Researcher: The surface this 76-residue minibinder covers is a helix face, with a neighbouring strand and loop, on a DUF1659 domain-containing protein from Heyndrickxia.

The target, possibly one domain of that protein: MAQVNLTSSRISLIFDNGVNENGKPVTKAKSFANVAASATPDAIRQFAEAYASLQQKALIRVTRTDLNDISE

The starting binder: EEFTLEKFARFLAGYSGVKGIPLNEFLNSPRLKRAFKRLALRKDREDGDSRVAEQVVSAVDNYSPDEIRSLIKKYQ

Co-folded model of the target and the binder:
Amino acid sequence: MAQVNLTSSRISLIFDNGVNENGKPVTKAKSFANVAASATPDAIRQFAEAYASLQQKALIRVTRTDLNDISE
Amino acid sequence: EEFTLEKFARFLAGYSGVKGIPLNEFLNSPRLKRAFKRLALRKDREDGDSRVAEQVVSAVDNYSPDEIRSLIKKYQ
């Protein structure tokens, strides 16, 4: 029976970063590697909101990117 | 200032959950300070990211593990 093994997990926090010199909206991404397999969406959201609060920046969205091996 | 302490407590609890490290183990080892010093040393051009890490390291230096645990319990 094949198995799914998480080998890499990272999250990206996307912040509002104002406007550039041309007046267009910009965003800024902050990534965190080595997210545990046990990390729940609730834990990730809580961390992201707390980090955003410490930076005094508006958090737009959070994404998670996982890499998995498929093995036997 | 309670608002700053609340932000700190929520950050620590969230970080523990994201990294999958039990909070008691996290607070009772020197790994806490090393993890946050690495956050402060990340190669980011924005001073804001370094500011967050510096604030966290400073707060950890000002409180014992038992005090940090109490803060987290108070603000969870």
């Amino acid at each position: 029976m094949a198995q799914v093994n998480l080998t890499s997990s990272r999250i990206s926090l996307i912040f509002d970063n104002g406007v550039n010199e041309n007046g267009k909206p910009v965003t800024k991404a902050k990534s965190f590697a080595n997210v545990a397999a046990s990390a729940t969406p609730d834990a990730i959201r809580q961390f992201a909101e707390a980090y955003a609060s410490l930076q005094q920046k508006a958090l737009i969205r959070v994404t998670r990117t996982d890499l998995n091996d498929i093995s036997e | 200032e309670e608002f700053t302490l609340e932000k700190f407590a929520r950050f620590l609890a969230g970080y523990s959950g994201v990294k999958g490290i039990p909070l008691n183990e996290f607070l009772n080892s020197p790994r806490l300070k090393r993890a946050f010093k690495r956050l402060a040393l990340r190669k980011d051009r924005e001073d804001g990211d370094s500011r967050v890490a510096e604030q966290v390291v400073s707060a950890v230096d000002n409180y014992s593990p038992d005090e940090i645990r109490s803060l987290i319990k108070k603000y969870q």

How do they meet?

Modeller: Binder F11, Y15 and V18 gather around target F47, binder K7 and V52 lie against target L54, and binder L39 covers target F32. All structures and effects here come from comparing computed models, not from measurements. Each variant is built on the incumbent, the best design so far.

Researcher: Which binds more tightly, the starting design or the variant with D to I at position 49?

Modeller: Neither; their predicted binding looks equivalent, so D49 stays. This loop aspartate grazes target Q55, whereas isoleucine rests on target Y51. Binder F11 loses its own contact with that tyrosine, which may cancel the gain.

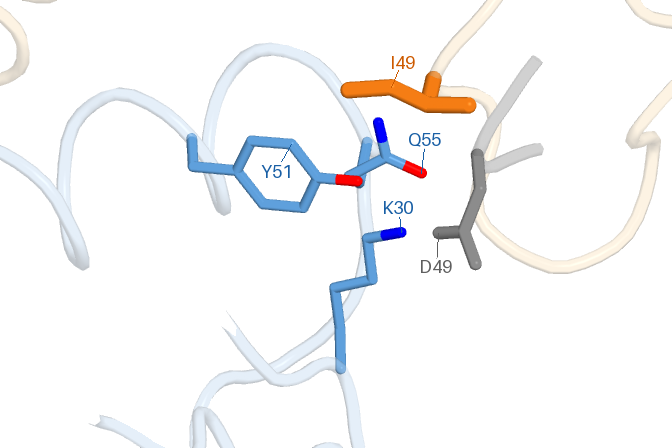
D to I at position 49 near target K30, Y51 and Q55, with the old side chain gray, the new one orange and target residues blue. The close-ups each come from a single predicted structure, whose polar contacts are dashed; some don't hold up in repeat predictions, and the text doesn't count them.

Researcher: Is association disrupted by E to P at position 1, G to S at 14, L to F at 39 and D to E at 49?

Modeller: No, predicted association is greatly promoted, and this becomes the incumbent. The previously unengaged N-terminus now lies against target L54, Q55 and Q56. Binder S14 settles onto target Q46 and F47, the F39 ring reaches target F47 as well as F32, and the longer E49 forms a salt bridge with target K30. No single mutation can take the credit.

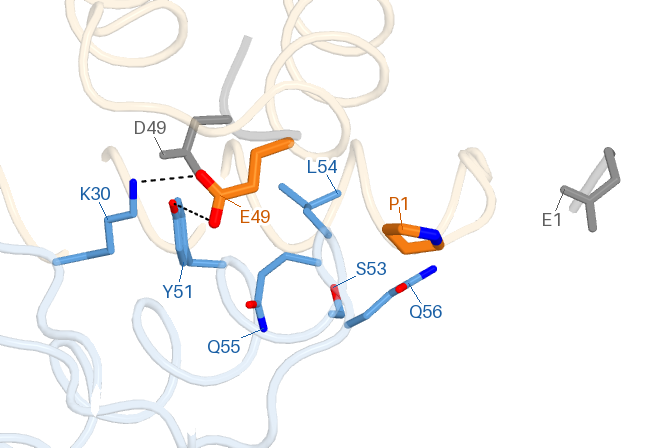
D to E at position 49 and E to P at 1 near target K30, L54 and Q55, with the old binder laid onto the new pose.

Researcher: What's the verdict on F to M at position 11, V to D at 18, F to I at 39 and E to D at 46?

Modeller: Very unfavourable, with much weaker predicted binding and no reliable placement of the binder. Two aromatic rings that touch target F47 are removed, and a charge replaces the valine beside target V35, I44 and F47, plausibly spoiling a nonpolar patch.

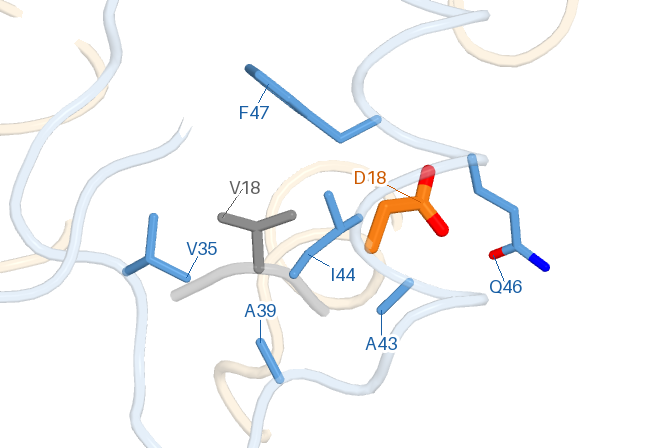
V to D at position 18, laid onto the incumbent's pose near target V35, I44 and F47.

Researcher: With P to M at position 1, does the binder become less sticky?

Modeller: Yes, far less sticky in the prediction. Methionine gives up proline's hold on target L54, Q55 and Q56. Binder K7 also loses its hydrogen bond to the target S53 backbone, and binder E49 its salt bridge, suggesting the disturbance spreads beyond the terminus.

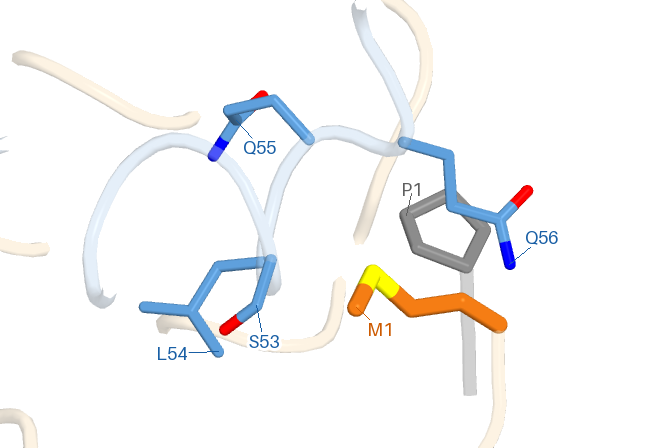
P to M at position 1 beside target S53, L54, Q55 and Q56.

Researcher: What does V to D at position 52 do to the strength of the complex?

Modeller: It is predicted to weaken it. Both side chains reach target L54 from the binder's fourth helix, so the likely cost is holding a carboxylate against leucine, partly away from water.

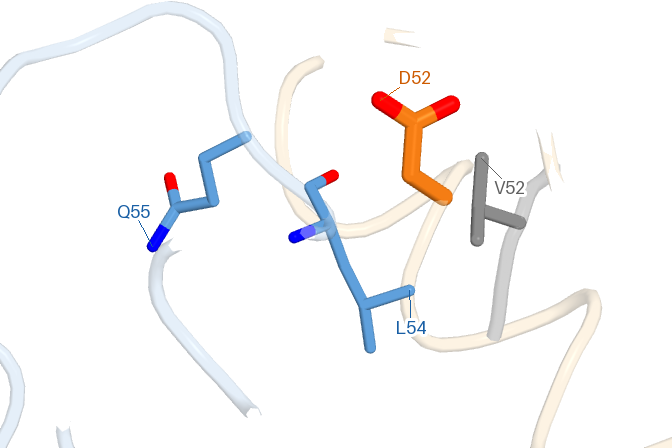
V to D at position 52 beside target L54 and Q55.

Researcher: Is binding enhanced by S to W at position 14?

Modeller: No, predicted binding is greatly diminished, and the binder's placement becomes uncertain. Serine in the first helix sits against target Q46 and F47, probably leaving too little room for an indole ring.

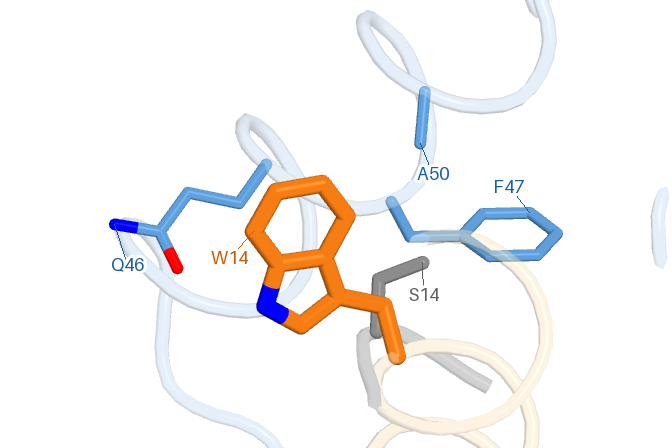
S to W at position 14 near target Q46, F47 and A50.

Researcher: Compare D to L at position 44 with the incumbent: which binds more tightly?

Modeller: The variant, by a large predicted margin, and it becomes the incumbent. Aspartate in the third helix only brushes target K30, while leucine nestles against target Y51 and L54. Neighbouring binder K43 gains hydrogen bonds from its backbone to target K30 and Y51. Covering nonpolar surface and seating this helix apparently outweigh the losses, which include binder E49's salt bridge.

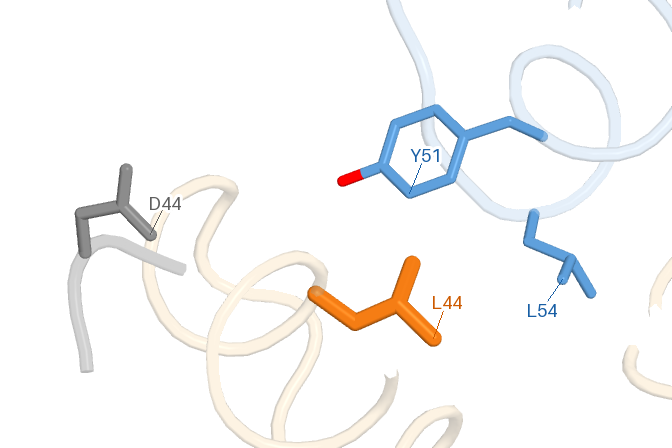
D to L at position 44 near target Y51 and L54, with the old binder laid onto the new pose.

Researcher: Do F to R at position 11, S to V at 14, V to T at 18 and E to T at 49 disrupt association?

Modeller: Yes, severely in the prediction, leaving no trustworthy bound arrangement. Arginine brings charge where phenylalanine meets target F47, Y51 and L54, and threonine brings a hydroxyl where valine meets target I44. Either could hurt, but the mutations aren't separated.

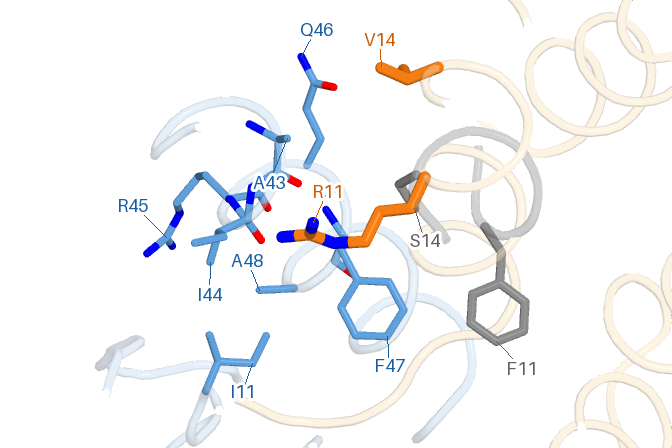
F to R at position 11 and S to V at 14, laid onto the incumbent's pose near target Q46 and F47.

Researcher: What's the verdict on K to I at position 7, G to S at 20, D to E at 47 and V to L at 56?

Modeller: Strongly unfavourable for predicted binding, with the new contacts too uncertain to read. Isoleucine cannot reproduce lysine's side-chain hydrogen bond to the target S53 backbone, and lengthening binder D47 might upset its links to target K30 and Y51. The cause remains unresolved.

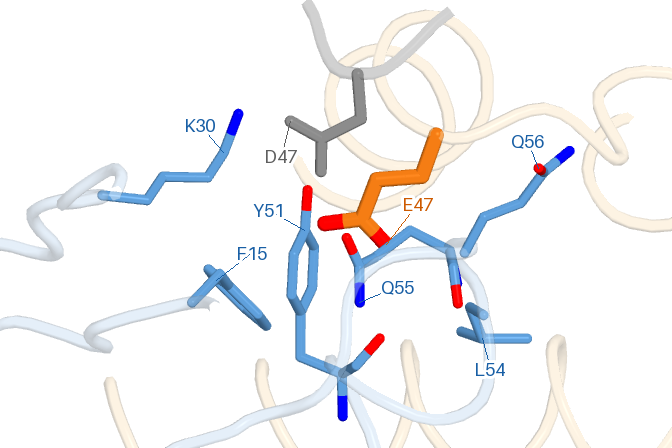
D to E at position 47, laid onto the incumbent's pose near target K30, Y51 and Q55.

Researcher: Is the binder less sticky with F to I at position 3, Y to F at 15, V to L at 18 and E to Y at 46?

Modeller: Yes, it is modelled as less sticky. Binder positions 3 and 15 remain marginal, and L18 adds contacts with target I11 and V35. However, the new tyrosine finds no steady partner, forfeiting glutamate's salt bridge to target K30, and binder D47 leaves target Q55. Those losses may dominate.

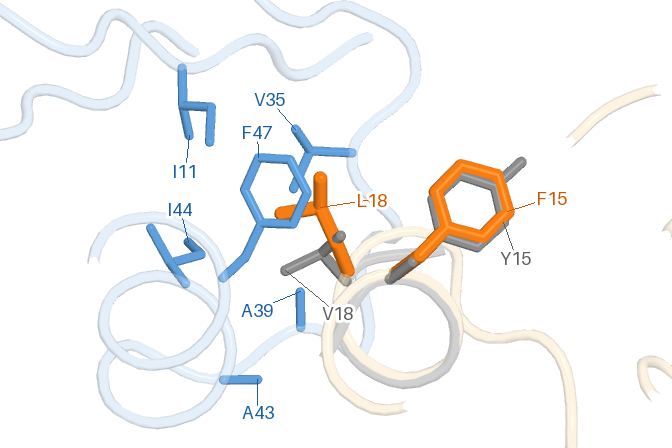
V to L at position 18 and Y to F at 15 near target I11, V35, I44 and F47.

Researcher: What do P to M at position 1, L to E at 5, L to F at 44 and D to E at 47 do to the complex?

Modeller: They weaken it, by prediction. Binder F44 keeps leucine's partners and adds target Q55, while binder E47 pairs with target K28 and K30 but loses the hydrogen bond to Y51. Binder position 5 stays off the interface. Methionine again releases the N-terminus, a plausible contributor given its effect alone.

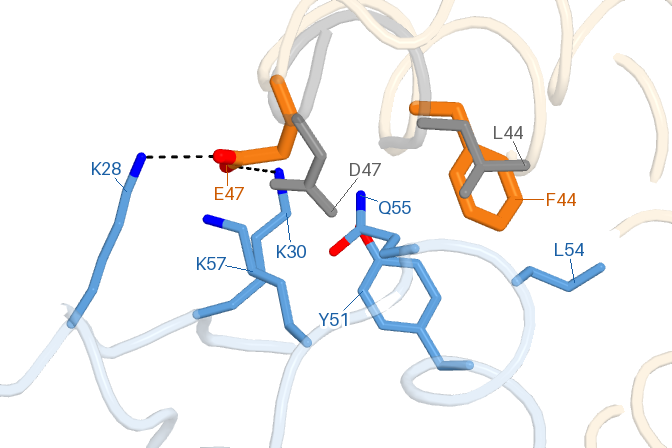
D to E at position 47 and L to F at 44 near target K28, K30, Y51 and L54.

Researcher: Does G to H at position 20 enhance binding?

Modeller: No, computed binding is sharply diminished. Histidine rests on target A36 and S38, which glycine only skims, so contacts don't explain the drop. This binder loop may need glycine's backbone freedom.

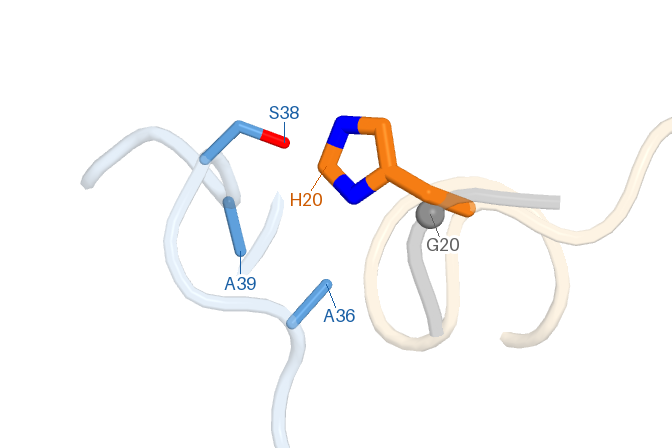
G to H at position 20 beside target A36, S38 and A39.

Researcher: Which binds more tightly, the incumbent or the variant with S to A at position 14?

Modeller: Neither; the predictions are about equal, and serine stays. Alanine keeps the contacts with target Q46 and F47, suggesting that small size matters more than the hydroxyl.

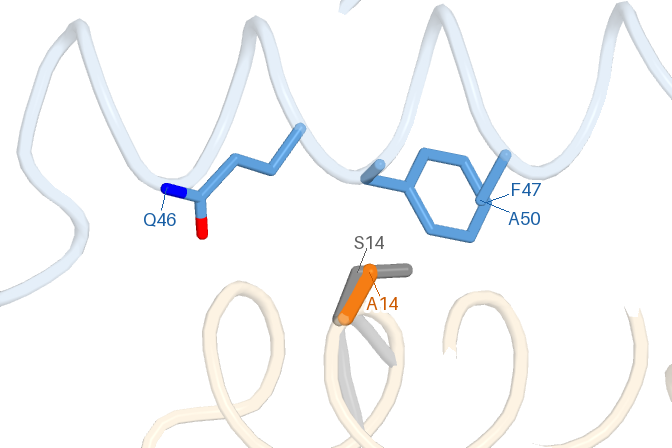
S to A at position 14 near target Q46, F47 and A50.

Researcher: Does F to W at position 3 disrupt association?

Modeller: Yes, predicted association suffers. Tryptophan in the N-terminal loop leans on target L54, which phenylalanine hardly reaches. The added contact doesn't account for the result, though the larger ring may fit awkwardly.

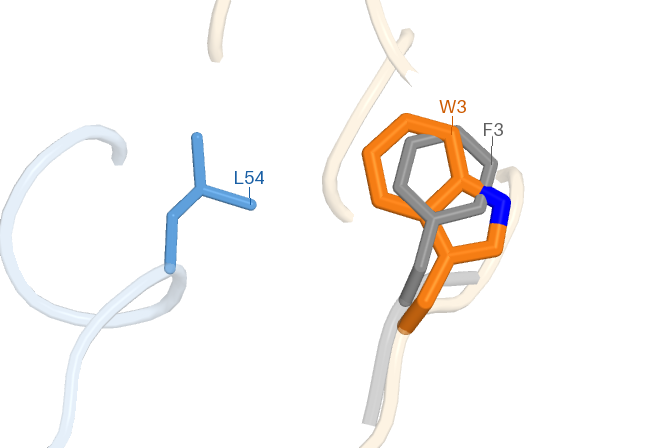
F to W at position 3 beside target L54.

Researcher: What's the verdict on V to L at position 18, K to T at 19, D to S at 47 and V to W at 52?

Modeller: Unfavourable, with far weaker binding expected. Threonine loses lysine's hydrogen bonds to the target backbone at A33 and N34. Serine still bonds to target Y51 but cannot form aspartate's salt bridge with target K30. These polar losses may be responsible, although the bulkier leucine and tryptophan, which keep their partners, could also contribute.

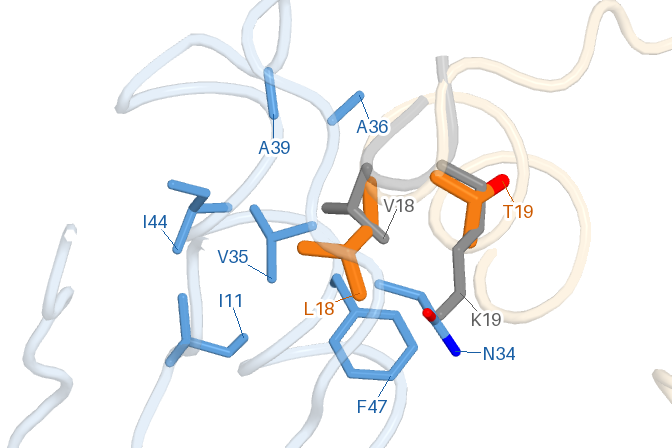
V to L at position 18 and K to T at 19 near target N34, V35, A36 and I44.

Researcher: With F to V at position 11, S to E at 14, K to I at 43 and L to V at 44, does the binder become less sticky?

Modeller: Yes, much less sticky as modelled, and it shifts on the target. Binder V11 no longer reaches target F47 or Y51, though binder E14 keeps serine's partners. In the binder's third helix, I43 loses lysine's hydrogen bonds, while V44 and F39 come away from their target partners. That helix's disengagement probably explains much of the decline.

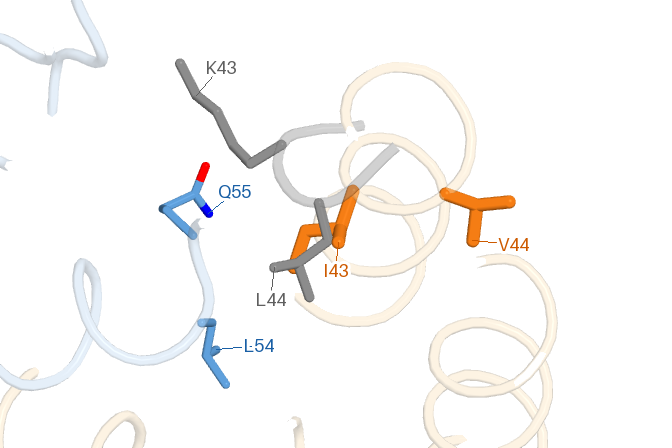
K to I at position 43 and L to V at 44 near target L54 and Q55, with the old binder laid onto the new pose.

Researcher: What do P to G at position 1, F to L at 11, S to G at 14 and F to M at 39 do to the strength of the complex?

Modeller: Nothing notable in the prediction, so the incumbent stays. Both glycines make only glancing contact, but leucine still covers target F47 and Y51, and methionine target F32 and F47. Binder R10 gains a backbone hydrogen bond to target Q46, and binder Y15 settles against target F47, perhaps compensating for the looser N-terminus.

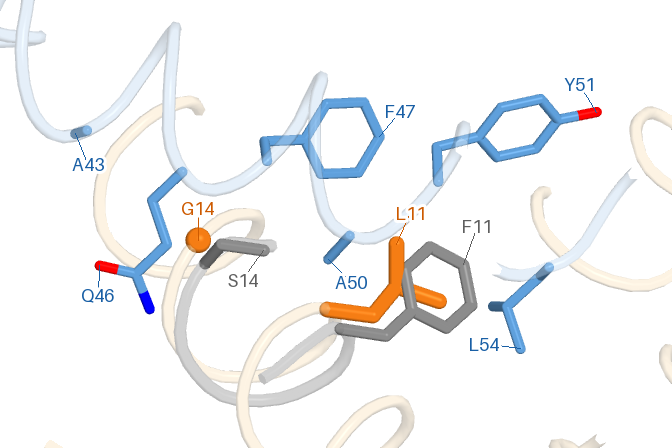
F to L at position 11 and S to G at 14 near target Q46, F47, A50 and Y51.

Researcher: Which design ranks best overall?

Modeller: The one carrying E to P at position 1, G to S at 14, L to F at 39, D to L at 44 and D to E at 49. It is predicted to bind far better than the start, with a confidently modelled interface.

Its sequence: PEFTLEKFARFLASYSGVKGIPLNEFLNSPRLKRAFKRFALRKLREDGESRVAEQVVSAVDNYSPDEIRSLIKKYQ

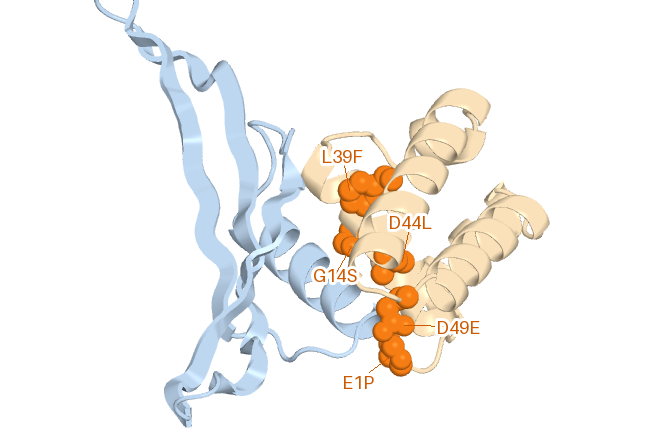
The final complex, with the target pale blue, the binder pale orange and side chains that differ from the start as orange spheres.

Researcher: What does this target want from a binder?

Modeller: The predictions favour nonpolar cover over target F32, I44, F47, Y51 and L54, supplied by binder F11, V18, F39, L44 and V52. Leucine at 44 has the clearest individual support, while leucine at 11 and methionine at 39 are tolerated in one combination. Binder position 14 suits a small residue, 20 suits glycine, and 1 prefers proline to methionine, with glycine passing alongside other mutations.

Around that core, they favour binder K7, K19 and K43 hydrogen bonding to the target backbone, and acidic E46 and D47 pairing with target K30, though that evidence comes from combined mutations. They argue against a carboxylate at binder 44 or 52, bulky rings at 14 or 20, tryptophan at 3 and probably charge at 11 or 18. Extra contact alone does not ensure tighter predicted binding.